User: The target is an ACT domain-containing protein from Alphaproteobacteria.

Target sequence: MAMPTLSAPSAESRPYDADTTACFSVQANADPGVMSRVLELFAKRGLVPTSWHSRVGGIRGDELIIDLQMHGMVPSEAEFVAACLRQIPDVDSVLTSERFRAAAE

Starting binder: MKEKIIELTIEFKPVKEKDGKPVILATFYFKYSNGEEEIEEIIFKNLTELVNFSKEQFEAFFDQ

The two are predicted to dock like this:
Amino acid sequence: MAMPTLSAPSAESRPYDADTTACFSVQANADPGVMSRVLELFAKRGLVPTSWHSRVGGIRGDELIIDLQMHGMVPSEAEFVAACLRQIPDVDSVLTSERFRAAAE
Amino acid sequence: MKEKIIELTIEFKPVKEKDGKPVILATFYFKYSNGEEEIEEIIFKNLTELVNFSKEQFEAFFDQ
Repeated sequence: MAMPTLSAPSAESRPYDADTTACFSVQANADPGVMSRVLELFAKRGLVPTSWHSRVGGIRGDELIIDLQMHGMVPSEAEFVAACLRQIPDVDSVLTSERFRAAAE
Repeated sequence: MKEKIIELTIEFKPVKEKDGKPVILATFYFKYSNGEEEIEEIIFKNLTELVNFSKEQFEAFFDQ
């Protein structure tokens, strides 16, 4: 049986705002374990990202950049998720930002 | 010469099957070092299937 996270996002500190998209930029060592741990962190919380974009960069091809977007996630929850992401081994930094749509659109 | 995957993009959509069961439609976009691109569209029954499949793709991302 799937975990009951299906309807989890209604807690007092988990507002949903359809006009907001939380964006995460994760910089890490190029390692598939990091990508797996990042995705598992979202899945464990019952969160499905809106999009995932990863690429290898750096002078020696040893840098991994993962850009994630979460539609409807408010900044306070994004800050919590970012704090969790920063604890993942081999993650060097996590930056967050917000993207807004026009009201009601 | 073997080409490497240099970018991986995944778009996730929560959708419903014909019986109303919630599933996840994931579209994977692979970009290779030679500029070629490949697209795979997969429906997962749950987050566990999505995570397991994605982990396989992540490993292949670096094994080339």

Model: All structures and changes in binding described here are predictions, not measurements.

User: The first mutant has L8Y, T9M and F12H. Binder L8 and T9 hydrogen-bond to target S54 and H53, respectively; F12 touches target V48 and P49 and pairs backbones with T50. What happens?

Model: The modelled interface deteriorates sharply. The hydrogen bonds to target H53 and T50 disappear, although H12 bonds to target P49's backbone. Disturbed strand pairing may be responsible, but no single replacement can be blamed.

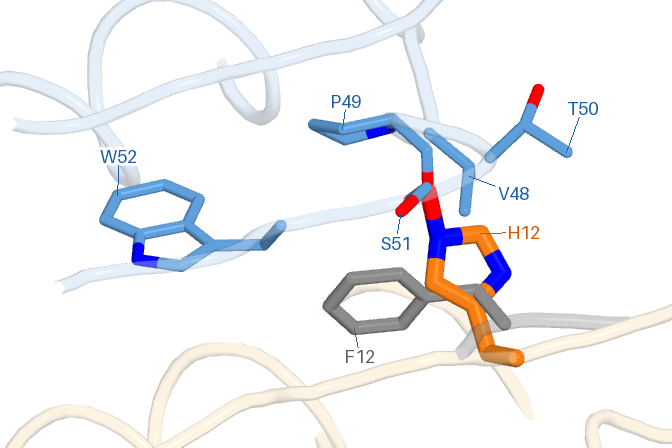
F12H beside target V48 through W52, with the old side chain gray, the new one orange and target residues blue. The close-ups each come from a single predicted structure, whose polar contacts are dashed; some don't hold up in repeat predictions, and the text doesn't count them.

User: What about E7Q, K55Q and F61I? Binder E7 touches target H53 and R55, K55 forms a salt bridge with target E40, and F61 meets target R55 and V56.

Model: These are expected to reduce affinity. Q7 keeps its neighbours, but the salt bridge goes and I61 has no lasting contact. Either loss could matter.

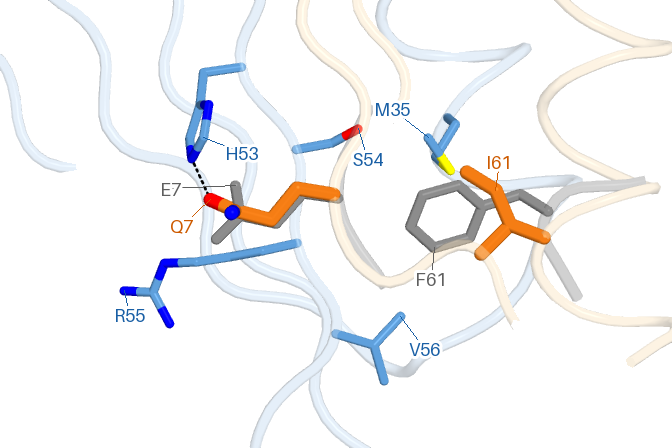
E7Q and F61I near target M35 and H53 through V56.

User: And E59Y, where the binder's glutamate grazes target P32?

Model: Predicted binding hardly changes. Tyrosine rests against target P32, apparently adding little, while binder I6 loses its backbone bond to target V56.

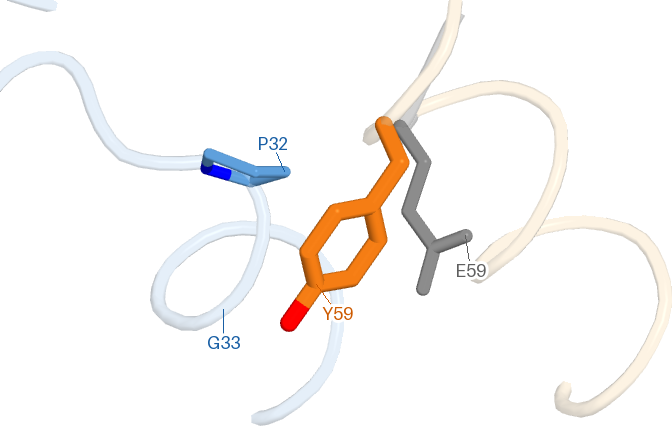
E59Y with target P32 and G33.

User: How do L50W, F58I and F61Q fare? Binder L50 touches target L39; F58, target M35, S36, L39 and W52; F61, target R55 and V56.

Model: The modelled interface deteriorates. W50 adds target P49, but I58 reaches only target P32 and M35, and Q61 only target V56. Thinner hydrophobic packing is a plausible shared cause.

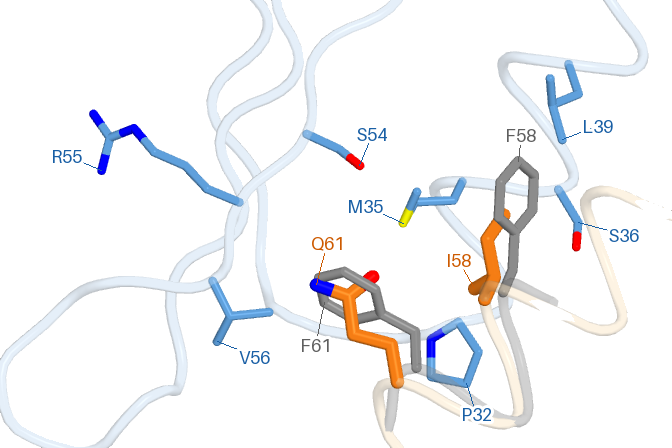
F58I and F61Q facing target P32, M35, L39 and V56.

User: What of F12S, E17D and L47M? Binder F12 lies against target V48 and P49, E17 has no regular partner, and L47 meets target A43, G46 and V48.

Model: Expected affinity stays similar. S12 keeps the pairing with target T50 and hydrogen-bonds to P49's backbone, perhaps offsetting the missing ring. M47 still touches target A43 and V48; D17 remains unengaged.

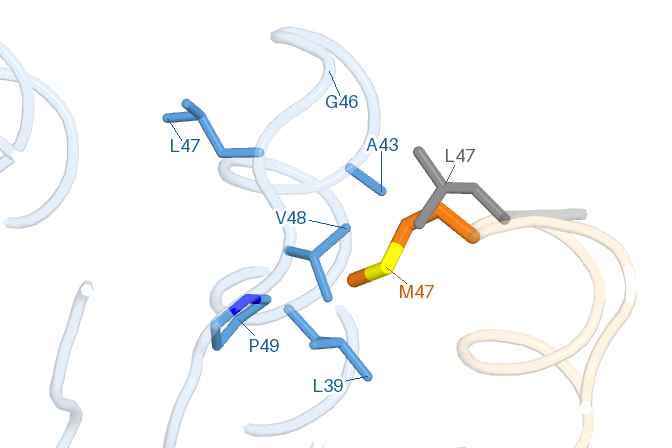
L47M near target A43, G46 and V48.

User: And L50Y alone, at the binder leucine touching target L39?

Model: Reduced affinity is expected. Tyrosine still meets target L39, while binder V51 loses target E40. The contacts give no clear explanation, though a bulky ring may fit poorly here.

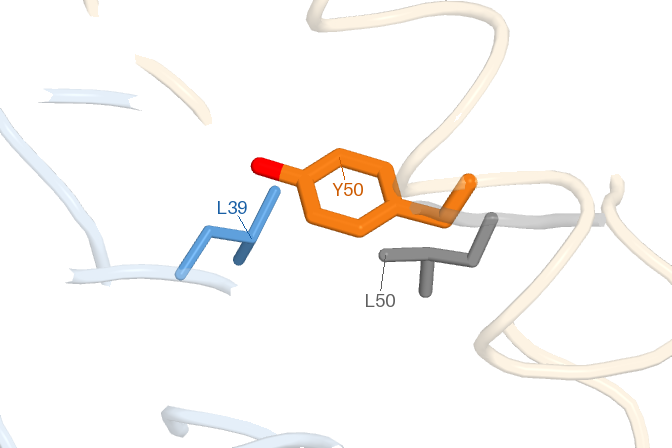
L50Y beside target L39.

User: Consider I6W, I10K and S54I. Binder I6 pairs backbones with target V56, I10 pairs with and leans on target W52, and binder S54 skims target L39.

Model: The modelled interface deteriorates, although both pairings survive, W6 adds target M35, S54 and R55, and I54 settles against target L39. Placing lysine's charge by target W52 may be costly, as may binder L8's loss of a hydrogen bond to target S54.

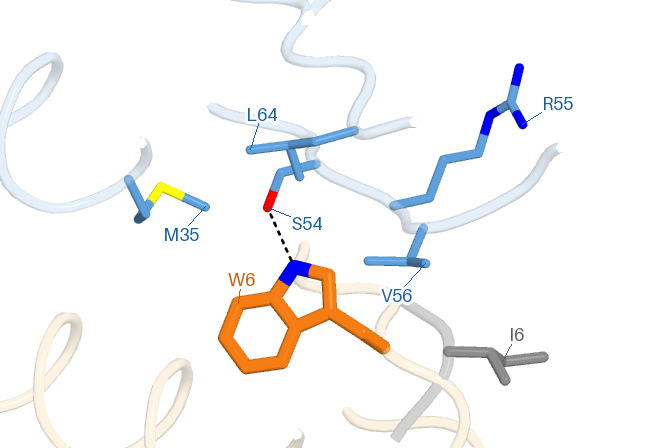
I6W among target M35, S54, R55 and V56.

User: What does F62I do? The binder's ring contacts target A30, D31, P32, M35, V56 and L64.

Model: It is expected to enhance affinity, and this mutant replaces the starting binder as the working design. I62 gives up target V56 and L64 but keeps the rest, while binder F61 gains target S54. A smaller side chain may let the helix seat more comfortably.

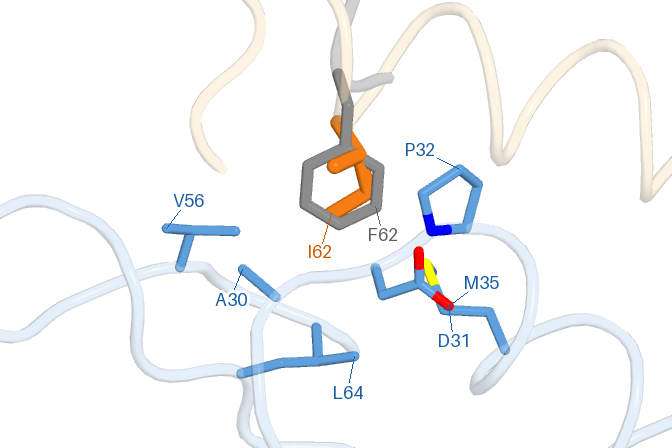
F62I with target A30, D31, P32, M35, V56 and L64.

User: On that background, what about L8Q? Binder L8 hydrogen-bonds through its backbone to target S54.

Model: The modelled interface deteriorates. The binder shifts: Q8 pairs with target V56 instead, and I10 loses target W52. Leucine probably helps hold the strands in register.

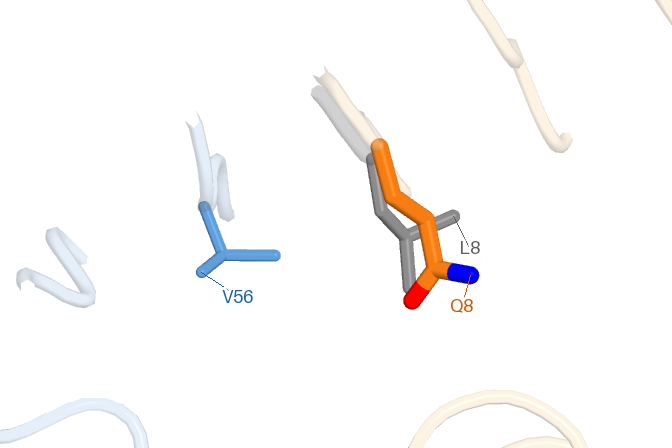
L8Q near target V56, with the old binder laid onto the new pose.

User: And E59L, with binder E59 now resting against target P32?

Model: No real change in affinity is predicted. Leucine touches the same proline, suggesting that this contact does not need a charge.

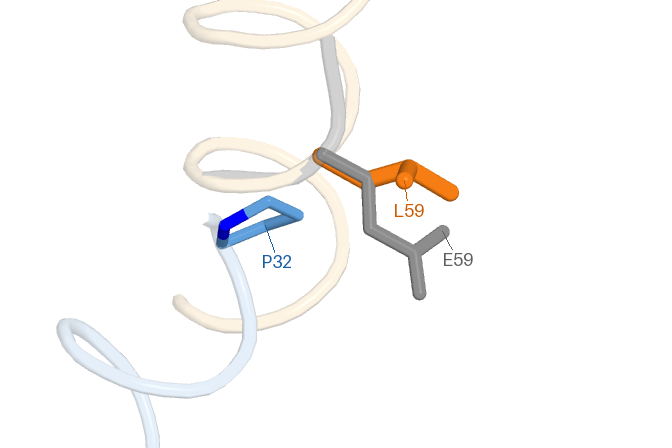
E59L beside target P32.

User: What follows from F58L? Binder F58 currently spans target P32, M35, S36, L39 and W52.

Model: A large reduction in affinity is expected. Leucine retains only target M35 and W52. Though hydrophobic, it seems too small to fill the space between the target's helix and strand.

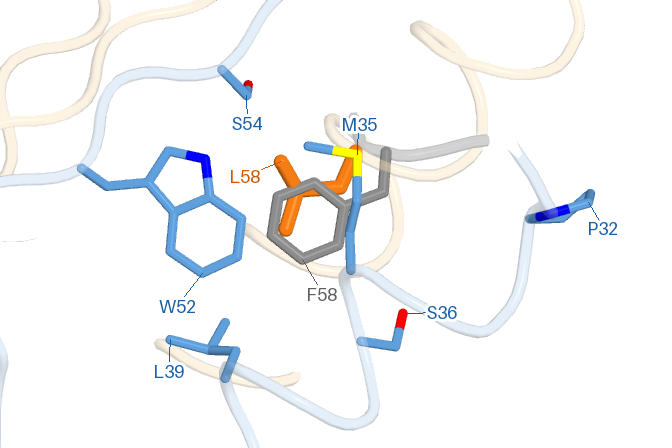
F58L amid target P32, M35, S36, L39 and W52.

User: How about V51I, F61L and D63Y? Binder V51 touches target L39, F61 meets target M35, S54, R55 and V56, and D63 brushes target P32.

Model: The modelled interface improves, and all three join F62I in the working design. I51 adds target S36 and E40, L61 keeps all but target V56, and Y63 lies against target P32. Fuller coverage of the target's helix may explain the gain, but the contributions cannot be separated.

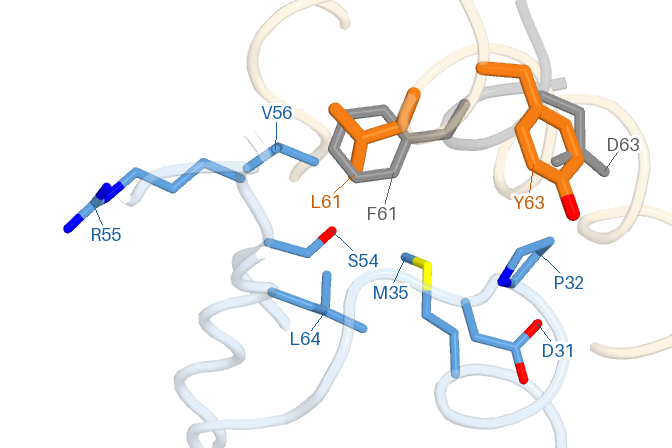
F61L and D63Y near target P32, M35, S54 and R55.

User: And L47F, where the binder's leucine now meets target F42 and A43?

Model: This replacement is expected to reduce affinity. The ring reaches target L39, A43, V48 and P49 but leaves F42, and binder I24 loses target V48. Its bulk may displace neighbouring side chains.

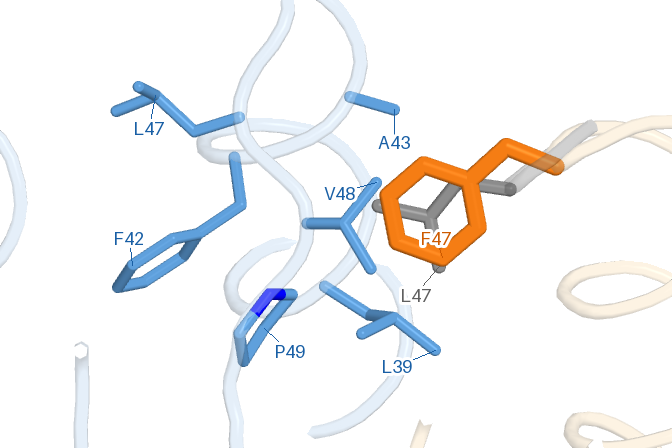
L47F among target L39, F42, A43, V48 and P49.

User: What about F12I? Binder F12 now contacts target V48, P49, S51 and W52 and pairs with T50.

Model: The modelled interface deteriorates greatly. I12 keeps the backbone pairing but otherwise touches only target P49. Since serine was tolerated in an earlier combination, ring loss is an incomplete explanation; isoleucine may suffer because it offers neither the ring's reach nor serine's hydrogen bond.

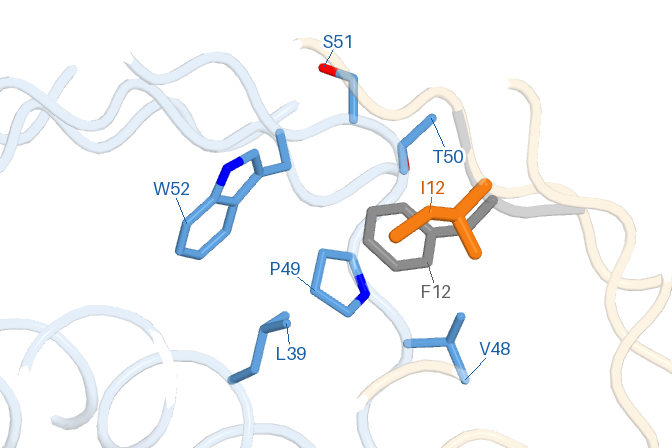
F12I beside target L39 and V48 through W52.

User: What happens with T9V, I24F and L61R? Binder T9 hydrogen-bonds to target H53, I24 touches target V48, and L61 meets target M35, S54 and R55.

Model: Expected affinity is much reduced. V9 and F24 still touch the target, but R61 finds no stable partner, and the binder shifts, losing its pairing with target W52 and S54. Arginine near target R55 or the missing threonine hydroxyl could contribute.

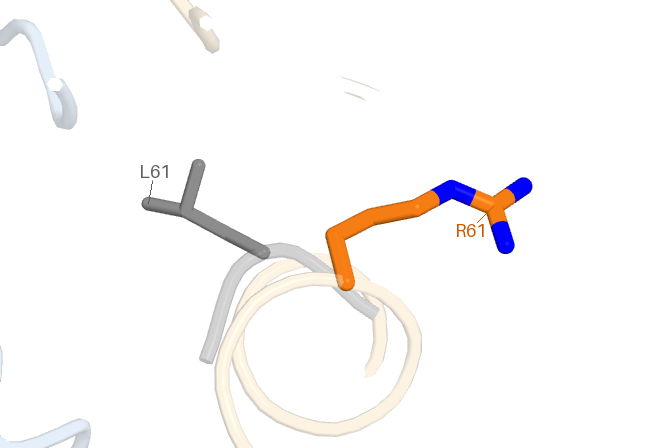
L61R, with the old binder laid onto the new pose and no target residue near enough to draw.

User: And E59D, shortening the binder side chain that touches target P32?

Model: The modelled interface holds steady. Aspartate keeps that contact, consistent with a tolerant position.

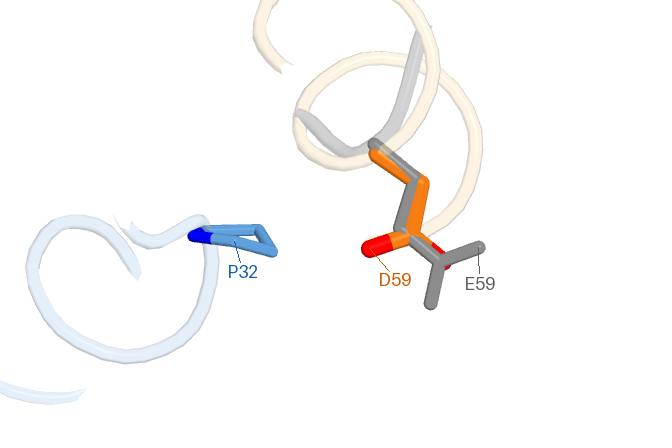
E59D next to target P32.

User: What does L47M do alone, given the binder leucine's contacts with target F42 and A43?

Model: It leaves predicted affinity about level. Methionine keeps target A43 and trades F42 for V48; its flexible chain probably adapts more easily than a ring.

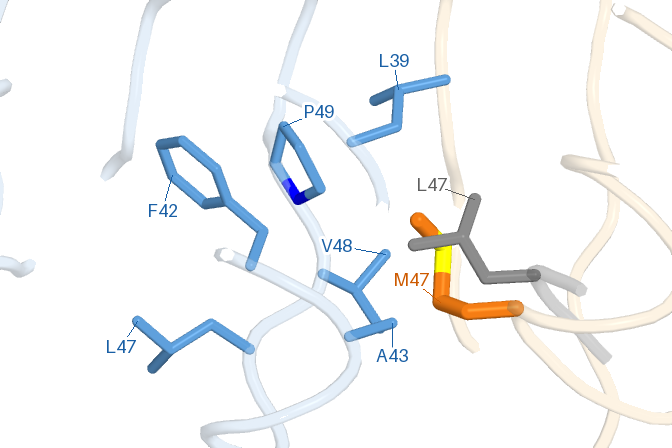
L47M with target F42, A43 and V48.

User: How about E11L, P14T and T48F? Binder E11 and T48 only graze target T50 and A43, respectively, and P14 makes no consistent contact.

Model: Together they are roughly neutral for predicted binding. L11 meets target S51, F48 meets target A43 and K44, and T14 stays unengaged. These additions may be too peripheral to matter.

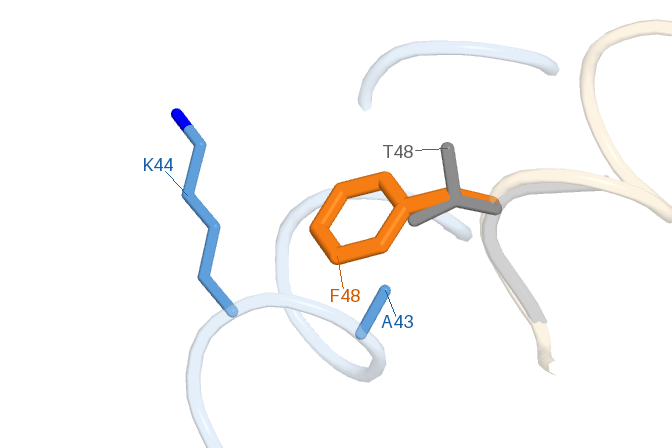
T48F near target A43 and K44, with the old binder laid onto the new pose.

User: And F58D, at the binder ring lying against target P32, M35, L39 and W52?

Model: The modelled interface deteriorates severely. Aspartate hydrogen-bonds to target S36 but loses the ring's packing, probably leaving a gap and a charge in a hydrophobic patch.

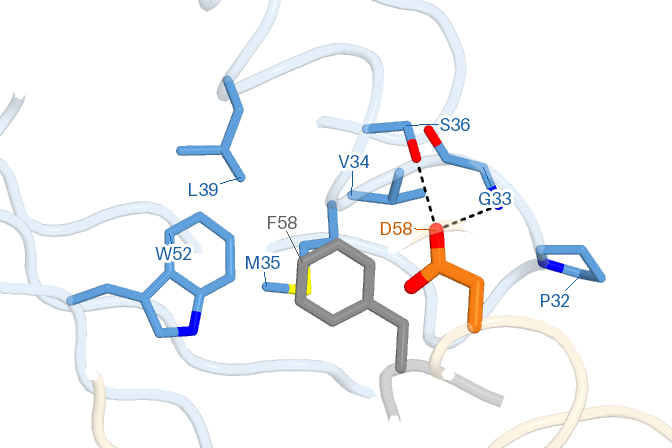
F58D amid target P32, M35, S36, L39 and W52.

User: Which design comes out best, and what does this target want from a binder?

Model: The working design with V51I, F61L, F62I and D63Y is best, with a confidently modelled interface that is greatly improved over the start.

Final sequence: MKEKIIELTIEFKPVKEKDGKPVILATFYFKYSNGEEEIEEIIFKNLTELINFSKEQFEALIYQ

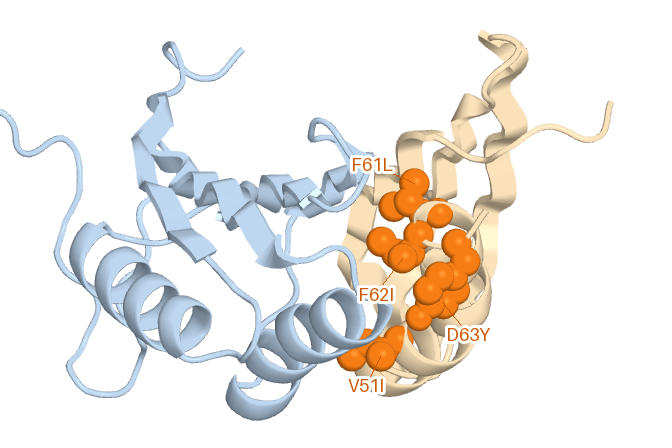
The final complex, with the target pale blue, the binder pale orange and side chains that differ from the start as orange spheres.

The predictions favor a binder strand whose L8, I10 and F12 pair backbones with target S54, W52 and T50, with T9 hydrogen-bonding to target H53. Binder position 12 suits phenylalanine, which covers target V48 and P49, although serine is tolerated in one combination.

On the binder's helix, they favor aromatic F58 against target P32, M35, L39 and W52, isoleucine over phenylalanine at 62, and leucine or methionine at 47 beside target A43. Binder I51, L61 and Y63 are supported as a group, while position 59 accepts varied chemistry.

They disfavor shrinking or charging binder position 58, aromatic rings at 47 or 50, isoleucine at 12, and replacements such as L8Q that move the strand out of register. Extra contacts alone do not reliably improve the modelled interface.